The target is an acyl-CoA thioesterase from Planctomycetota.

Target sequence: MAHTHSLEIRVRYHETDQMGRFYNARVLEWFEAGRTELLRDRGMSYAQIEQRGILLPMTESHVLFQNPARYDDALRLNTAVTFAGKARLRFDVTIEHLDAIPVARGHTIHAIVDPAGKPVRPPTWVRQLIEPAGDGN

Starting binder, a 92-residue minibinder: MTLAELFEKAKEASKAEDASERWSGLSKVQGDIVFALQDEASREARARNEPEPDAYEVTLRILTDADGEIRIEAVLTFSRKDGPLELDIRQF

Predicted structure:
């Protein structure tokens, strides 16, 4: 079962004034906020993961842009994480207005690498960070 | 910044010798490319005097070829009530 995290955000002025229409300027920044908070909620910030010798470069992103969001809208970000094969992570994200009107959805793929950039199998502490807590018991 | 300039920036970032610097630069430019593709799709619809798309997708991947060179593929698809309009793949 994939581990999920829900985050509420408010759209800031800087994030919306580019075109004022169908396009949300900074959706990948919202994806990043979601995955950062998911990992923090599991006990380790992205920075702490890097301090322990694991880098998670983003090697794929996919965004389906659906409906606009405007300054001061309240949005719900739902992020889920799974392994994508032996040495990659996949984050799936949905973003919607609080009344469930979809704003955007997509995913990112991250390689799990050492500081030299070499792919590595996730160490036990990474697997524990990603896998749902109930599954380890 | 134009898509061409962003792809050149990505090519430059991919050549950094330090892996952390290389991936940090590539991660930053990916966000800029996705945003620029979104903006270009909107501008092209307006230039053709067409309605804005109902939805559009961007997929961006970082690939390594047989020679070890890093390149970026971007696929842009958008749709309207009458179906998808365009699929575009760009590489550097």
């Amino acid at each position: 079962m994939a581990h999920t995290h829900s985050l509420e955000i408010r759209v800031r002025y800087h994030e919306t004034d580019q075109m004022g229409r169908f396009y949300n300027a900074r959706v990948l920044e919202w994806f990043e906020a979601g995955r950062t908070e998911l990992l923090r909620d599991r006990g380790m910030s992205y920075a702490q993961i890097e301090q322990r010798g694991i880098l998670l470069p983003m090697t794929e992103s996919h965004v389906l842009f659906q409906n606009p969001a405007r300054y001061d809208d309240a949005l719900r970000l739902n992020t889920a994480v799974t392994f994508a094969g032996k040495a990659r992570l996949r984050f799936d994200v949905t973003i919607e207005h609080l009344d469930a009107i979809p704003v955007a959805r997509g995913h990112t793929i991250h390689a799990i690498v050492d500081p030299a950039g070499k792919p590595v199998r996730p160490p036990t502490w990474v697997r524990q960070l990603i896998e749902p807590a109930g599954d380890g018991n | 910044m134009t898509l061409a300039e962003l792809f050149e920036k990505a090519k430059e970032a991919s050549k950094a010798e330090d892996a952390s610097e290389r991936w940090s630069g590539l991660s930053k430019v990916q966000g800029d490319i996705v945003f620029a593709l979104q903006d270009e799709a909107s501008r092209e619809a307006r230039a053709r005097n067409e309605p804005e798309p109902d939805a559009y997708e961007v997929t961006l991947r970082i690939l390594t070829d047989a020679d070890g060179e890093i390149r970026i593929e971007a696929v842009l698809t958008f749709s309207r009530k009458d179906g998808p309009l365009e699929l575009d793949i760009r590489q550097f």

All structures and binding effects described here were computed, and none was measured.

The first candidate, Gly31Asp/Ser42Asp, left predicted binding about where it started. On the binder's second helix, Asp31 formed a salt bridge with target Arg26 and packed against Leu28, which glycine had only grazed, while Asp42 reached target Phe22. However, Asp31 also sat near the like charge of target Glu29, and the binder lost its Glu52 salt bridge to target Arg21 and its Glu57 hydrogen bond to target His62. Gains and losses may have cancelled, and the starting design remained the reference.

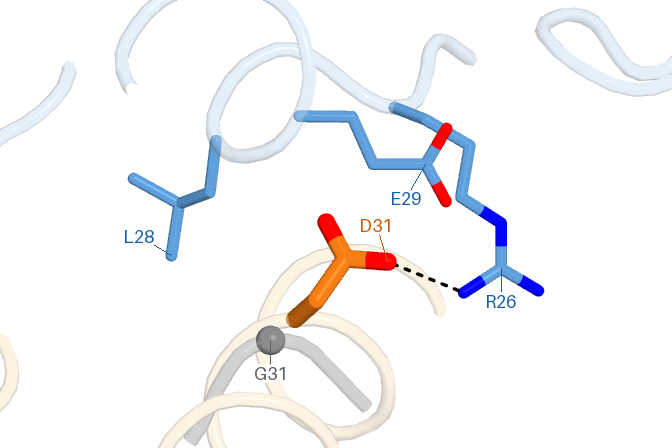
Gly31Asp with target Arg26, Leu28 and Glu29, with the old side chain in gray, the new one in orange and target residues in blue. Throughout, dashed lines are the polar contacts of just the one model drawn; only those that persist from model to model count as bonds in the text.

With Ser20Pro/Leu60Lys, predicted binding was far weaker. The binder could not be placed reliably, so there were no new contacts to interpret. Ser20 had only brushed target Leu55, while Leu60, in the binder's first strand, had paired backbones with target Ser61. Proline can disrupt a helix, and lysine put a charge in place of a hydrophobic side chain, so either could have been responsible.

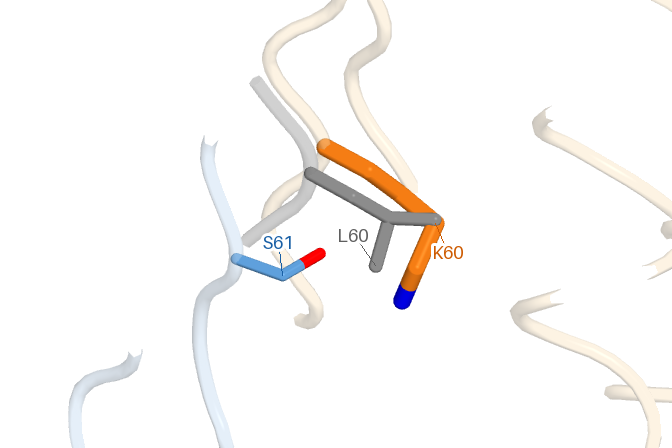
Leu60Lys beside target Ser61.

Ala19Glu/Phe35Tyr made the modelled interface deteriorate. In the binder's second helix, Ala19 had rested on target Ala116, whereas Glu19 lost that contact and lay near target Glu50, where repulsion is plausible. Tyr35 packed on target Ala25 as phenylalanine had. Binder Gln30 also traded its contacts with target Met58 for a hydrogen bond to Ser61, and binder Val34 came away from target Leu28. Neither swap was kept.

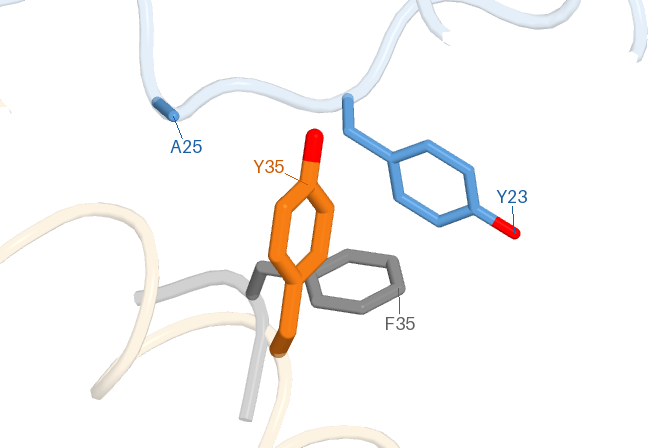
Phe35Tyr with target Tyr23 and Ala25, with the old binder superimposed on the new pose.

Leu60Ile was expected to give a stronger binder, and it became the reference. The backbone hydrogen bond to target Ser61 was unchanged, but binder Gln30 gained its own hydrogen bond to that serine. Isoleucine branches at the beta carbon and favors strand conformations, so it may have steadied the strand that pairs with the target while keeping the position hydrophobic.

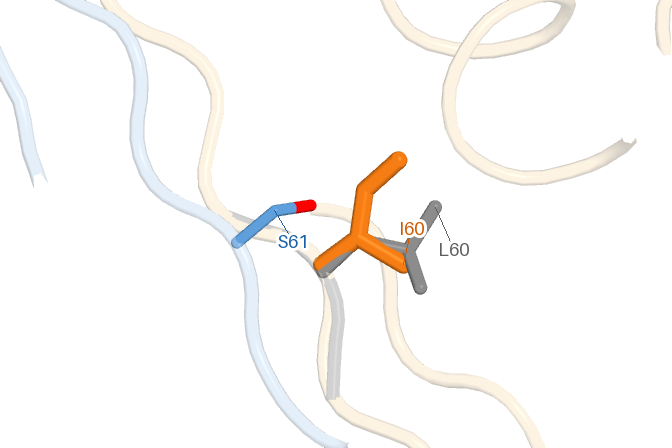
Leu60Ile beside target Ser61.

Tyr56Phe had no appreciable predicted effect and was not carried forward. At the start of the binder's first strand, both residues packed on target Phe65 and made a backbone hydrogen bond with it. Those contacts need no hydroxyl, which probably explains why removing it mattered so little.

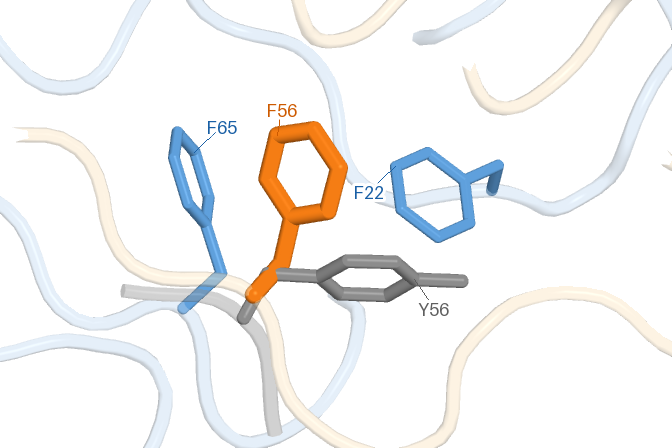
Tyr56Phe with target Phe22 and Phe65.

The modelled interaction got stronger with Val34Leu/Arg80Thr, and both swaps entered the reference. In the previous reference, the helical Val34 had packed only on target Phe65. The longer leucine also reached Asn24, Leu28 and Val63, and its backbone hydrogen-bonded to Asn24. Binder Tyr56 gained a hydrogen bond to that same asparagine. Loop position 80 had no lasting target contact before or after, so better filling of this largely hydrophobic patch is the likelier explanation, although neither swap was tested alone.

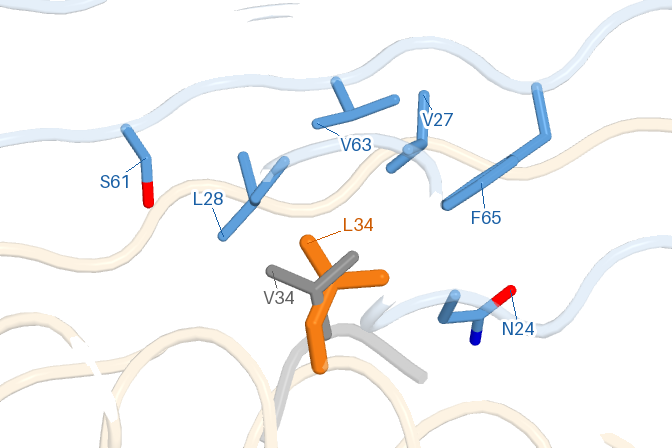
Val34Leu among target Asn24, Val27, Leu28, Ser61, Val63 and Phe65.

For Gly31Arg/Tyr56Phe, the predicted effect was negative. Arg31 merely skimmed target Ala25, Leu28 and Glu29, forming no salt bridge. Phe56 kept its contacts with target Phe65 but could only pack against Asn24, where tyrosine had hydrogen-bonded. Binder Trp23 shifted from target Thr59 toward Tyr46 and Leu56, which suggests the bulky arginine may have displaced the helix. The pair was dropped.

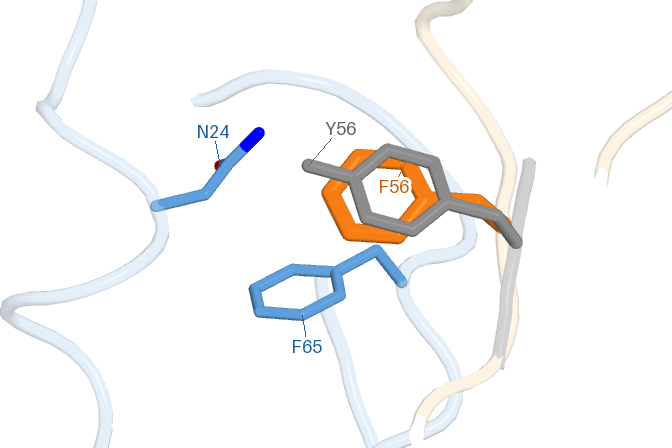
Tyr56Phe with target Asn24 and Phe65.

Asp54Glu/Val58Ala came out level with the reference in predicted binding and was set aside. Either acid at binder loop position 54 only brushed target Phe65 and Gln66. In the strand, Ala58 preserved valine's backbone hydrogen bond to target Val63, a contact that does not call for a particular side chain.

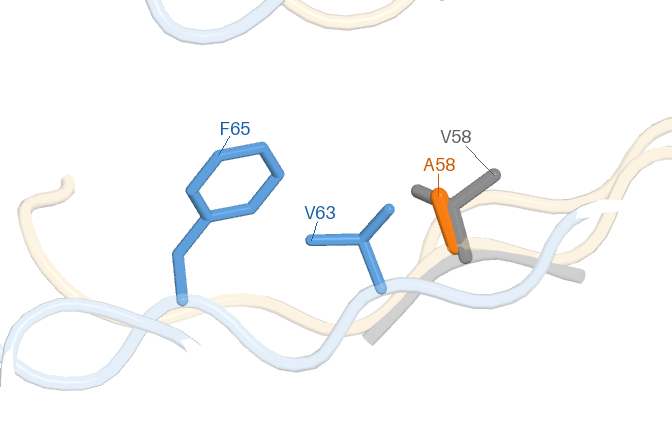
Val58Ala with target Val63 and Phe65.

Predicted binding was weaker for Glu57Asp/Ile62Leu, two conservative swaps in the binder's first strand. The shorter Asp57 still hydrogen-bonded to target His62 and packed on Leu64, but no longer packed against the histidine. Leu62 kept isoleucine's backbone bond and packing with target Thr59. Both new residues are poorer strand formers than those they replaced, which may have added to the small loss of contact.

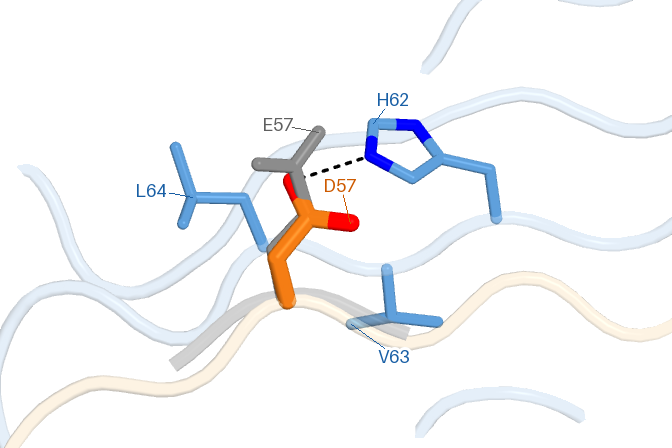
Glu57Asp with target His62, Val63 and Leu64.

The modelled interface deteriorated sharply with Ile60Asp/Arg61Ile. Asp60 retained the backbone bond to target Ser61, but Ile61 could only pack on target Glu60, where arginine had also formed a salt bridge. Binder Gln30 lost its hydrogen bonds to target Met58 and Ser61, and binder Glu57 came off target Leu64. The missing charge pair and an acid at a formerly hydrophobic strand position could both have contributed.

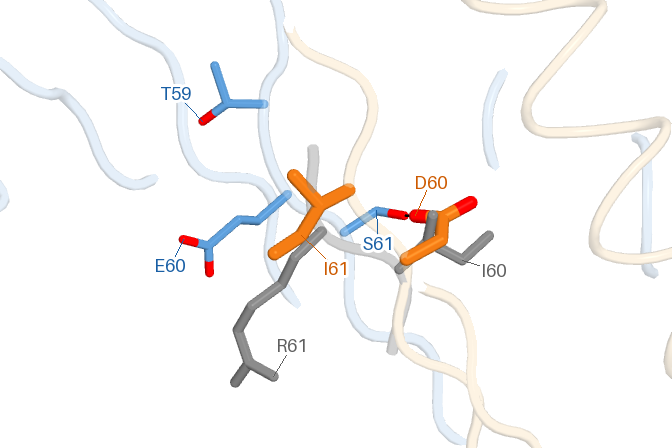
Ile60Asp/Arg61Ile with target Thr59, Glu60 and Ser61.

Ala55Val/Thr59Ser made little difference to predicted binding, so the reference stood. In the binder's loop, Val55 packed on target Gln66, which alanine had hardly reached. In the strand, Ser59 gave up threonine's packing on target Glu60, and the salt bridge from binder Arg61 to that glutamate disappeared. A gain in the loop may have offset a loss in the strand.

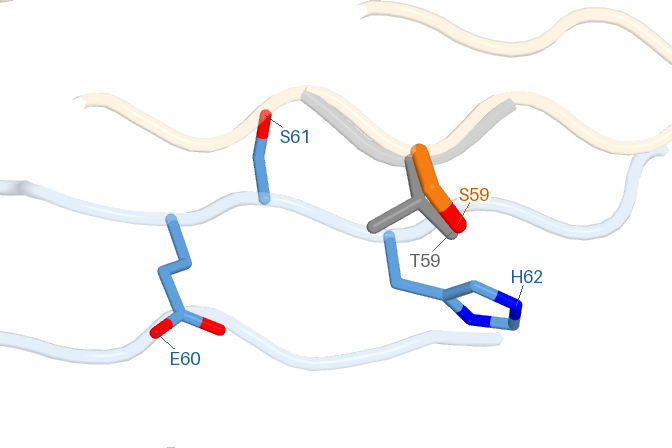
Thr59Ser with target Glu60, Ser61 and His62.

Arg22Phe produced what was expected to be a weaker binder. This arginine in the binder's second helix had only a glancing contact with target Ala116, and phenylalanine had no consistent target contact. So small a difference does not explain the result.

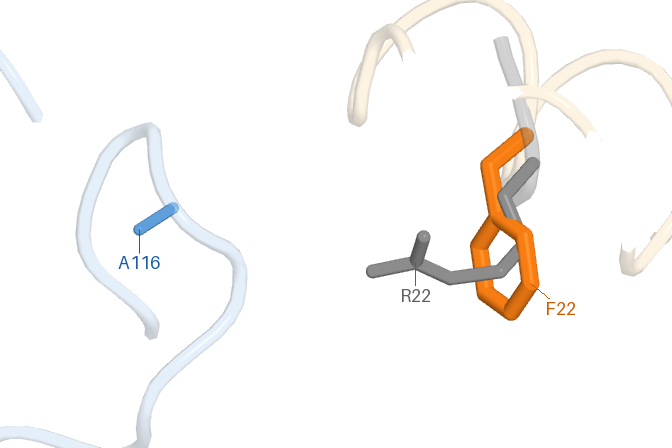
Arg22Phe near target Ala116.

With Phe35Leu/Asp54Asn, the modelled interaction was essentially unchanged, and neither swap was adopted. Leu35 lost the packing that the binder's aromatic ring had made on target Tyr23, and Asn54 stayed at the fringe, near target Arg21, Phe65 and Gln66. Binder Thr59 also lost contact with target Glu60. The ring at position 35 therefore seemed dispensable in this setting.

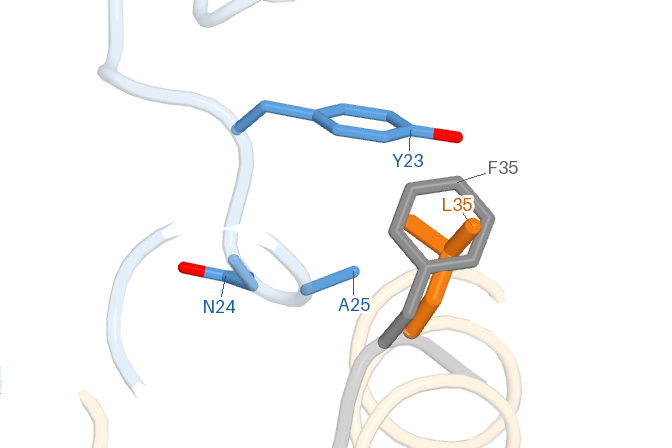
Phe35Leu with target Tyr23, Asn24 and Ala25.

Ile60Phe had a strongly negative predicted effect. The backbone bond to target Ser61 survived, but binder Gln30 lost its hydrogen bond to the backbone of target Met58, and binder Thr59 stopped packing on target Glu60. Hydrophobicity alone was evidently not enough here. A large ring may disturb how the binder's strand and helix sit together, whereas the compact isoleucine seems to fit.

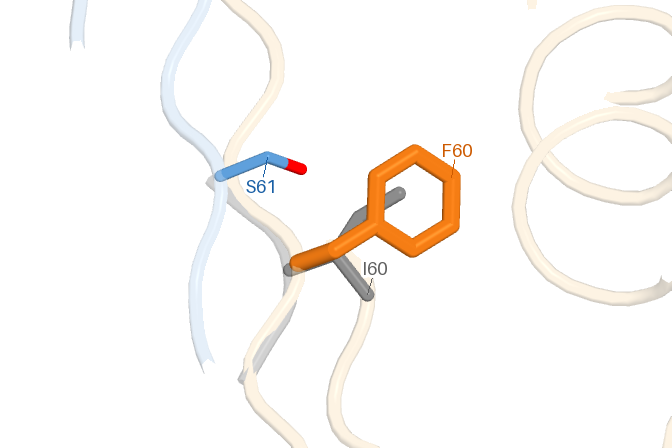
Ile60Phe beside target Ser61.

Phe35Trp/Tyr56Trp left the modelled interface neither better nor worse, and the reference was retained. Trp35 packed on target Ala25 in place of Tyr23. Trp56 kept the backbone bond and packing with target Phe65, and lay against Asn24 without tyrosine's hydrogen bond. Both binder positions apparently had room for a larger ring, with no net benefit.

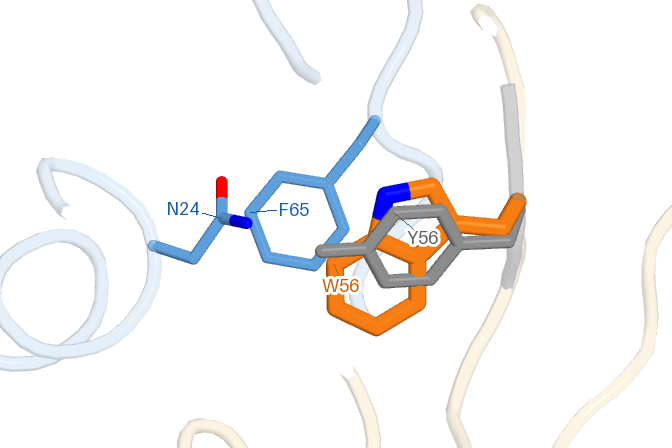
Tyr56Trp with target Asn24 and Phe65.

Asp32Ser/Leu34Phe weakened predicted binding. Binder position 32 stayed clear of the target with either residue. Phe34 still packed on target Leu28, Val63 and Phe65 and added Ser61, but it lost both of leucine's contacts with Asn24, and binder Tyr56 lost its hydrogen bond there too. The ring may have been too bulky to fit snugly, though an indirect effect of Ser32 cannot be excluded.

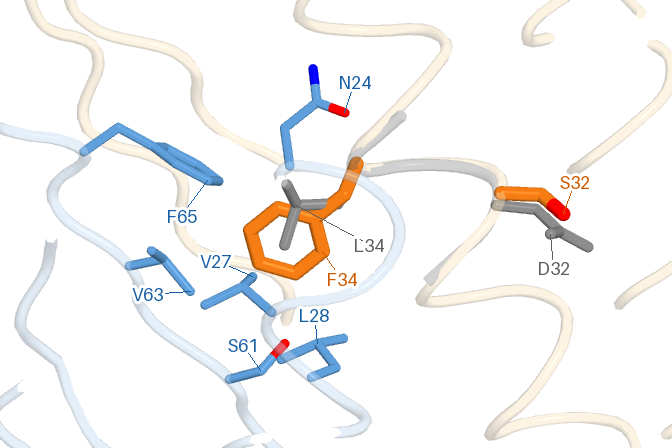
Leu34Phe/Asp32Ser with target Asn24, Val27, Leu28, Ser61, Val63 and Phe65.

Tyr56Phe, now tested alone on the reference containing Leu34, was neutral for predicted binding and was not kept. The hydrogen bond to target Asn24 vanished, while the packing and backbone pairing with target Phe65 remained. The hydroxyl thus seemed to add little, which points to Gly31Arg as the likelier cause of the earlier decline with Gly31Arg/Tyr56Phe.

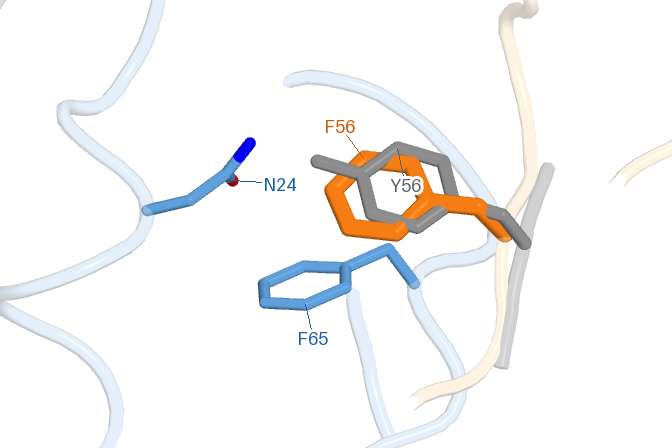
Tyr56Phe with target Asn24 and Phe65.

With Ser20Lys/Ala55Val, the modelled interface improved, and this candidate became the reference. On the binder's second helix, Ser20 had scarcely reached target Leu55, whereas the long, positively charged lysine packed against target Glu50 and formed a salt bridge with it. Binder Val55 again packed on target Gln66. The salt bridge is an attractive explanation, but the valine may have helped too, and their contributions were not separated.

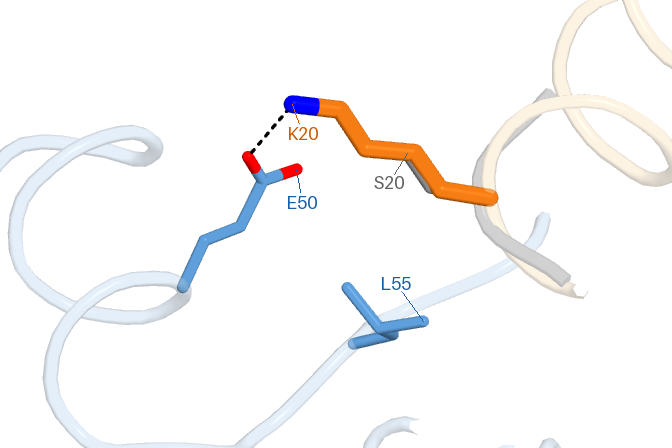
Ser20Lys with target Glu50 and Leu55.

That candidate was the best overall. It carried Ser20Lys/Val34Leu/Ala55Val/Leu60Ile/Arg80Thr, had a confidently modelled interface, and was predicted to bind far more strongly than the starting design.

Final sequence: MTLAELFEKAKEASKAEDAKERWSGLSKVQGDILFALQDEASREARARNEPEPDVYEVTIRILTDADGEIRIEAVLTFSTKDGPLELDIRQF

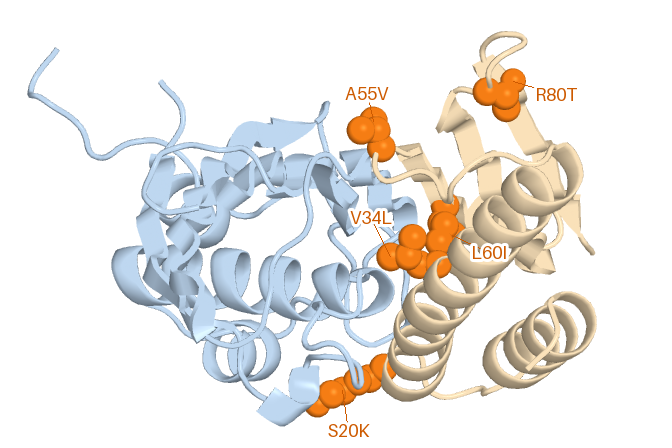
The whole final complex, with the target in pale blue, the binder in pale orange and the side chains that differ from the start as orange spheres.

For this target, the predictions favored a binder strand whose residues 56, 58, 60 and 62 paired backbones with target Phe65, Val63, Ser61 and Thr59. Isoleucine was the preferred residue at binder position 60, and position 56 tolerated each aromatic ring tried against target Phe65. The best design also kept Glu57 against target His62 and Leu64, Arg61 paired with target Glu60, and Ile62, with Val55 in the preceding loop resting on target Gln66.

On the binder's helix, the predictions favored a medium-sized aliphatic residue, leucine, at 34 to cover target Leu28 and Phe65, and a positive charge at 20 facing target Glu50, though both arrived with a partner swap. Trp23 packed on target Pro57 and Thr59, and Gln30 hydrogen-bonded to target Met58 and Ser61, but neither was varied. Binder positions 35, 54 and 58 appeared more forgiving.

The predictions most clearly disfavored phenylalanine at binder position 60 and, less severely, at 22. On the evidence of paired swaps only, they also argued against a charge at 60, proline at 20, an acid at 19 near target Glu50, arginine at 31, phenylalanine at 34, and poorer strand formers at 57 and 62.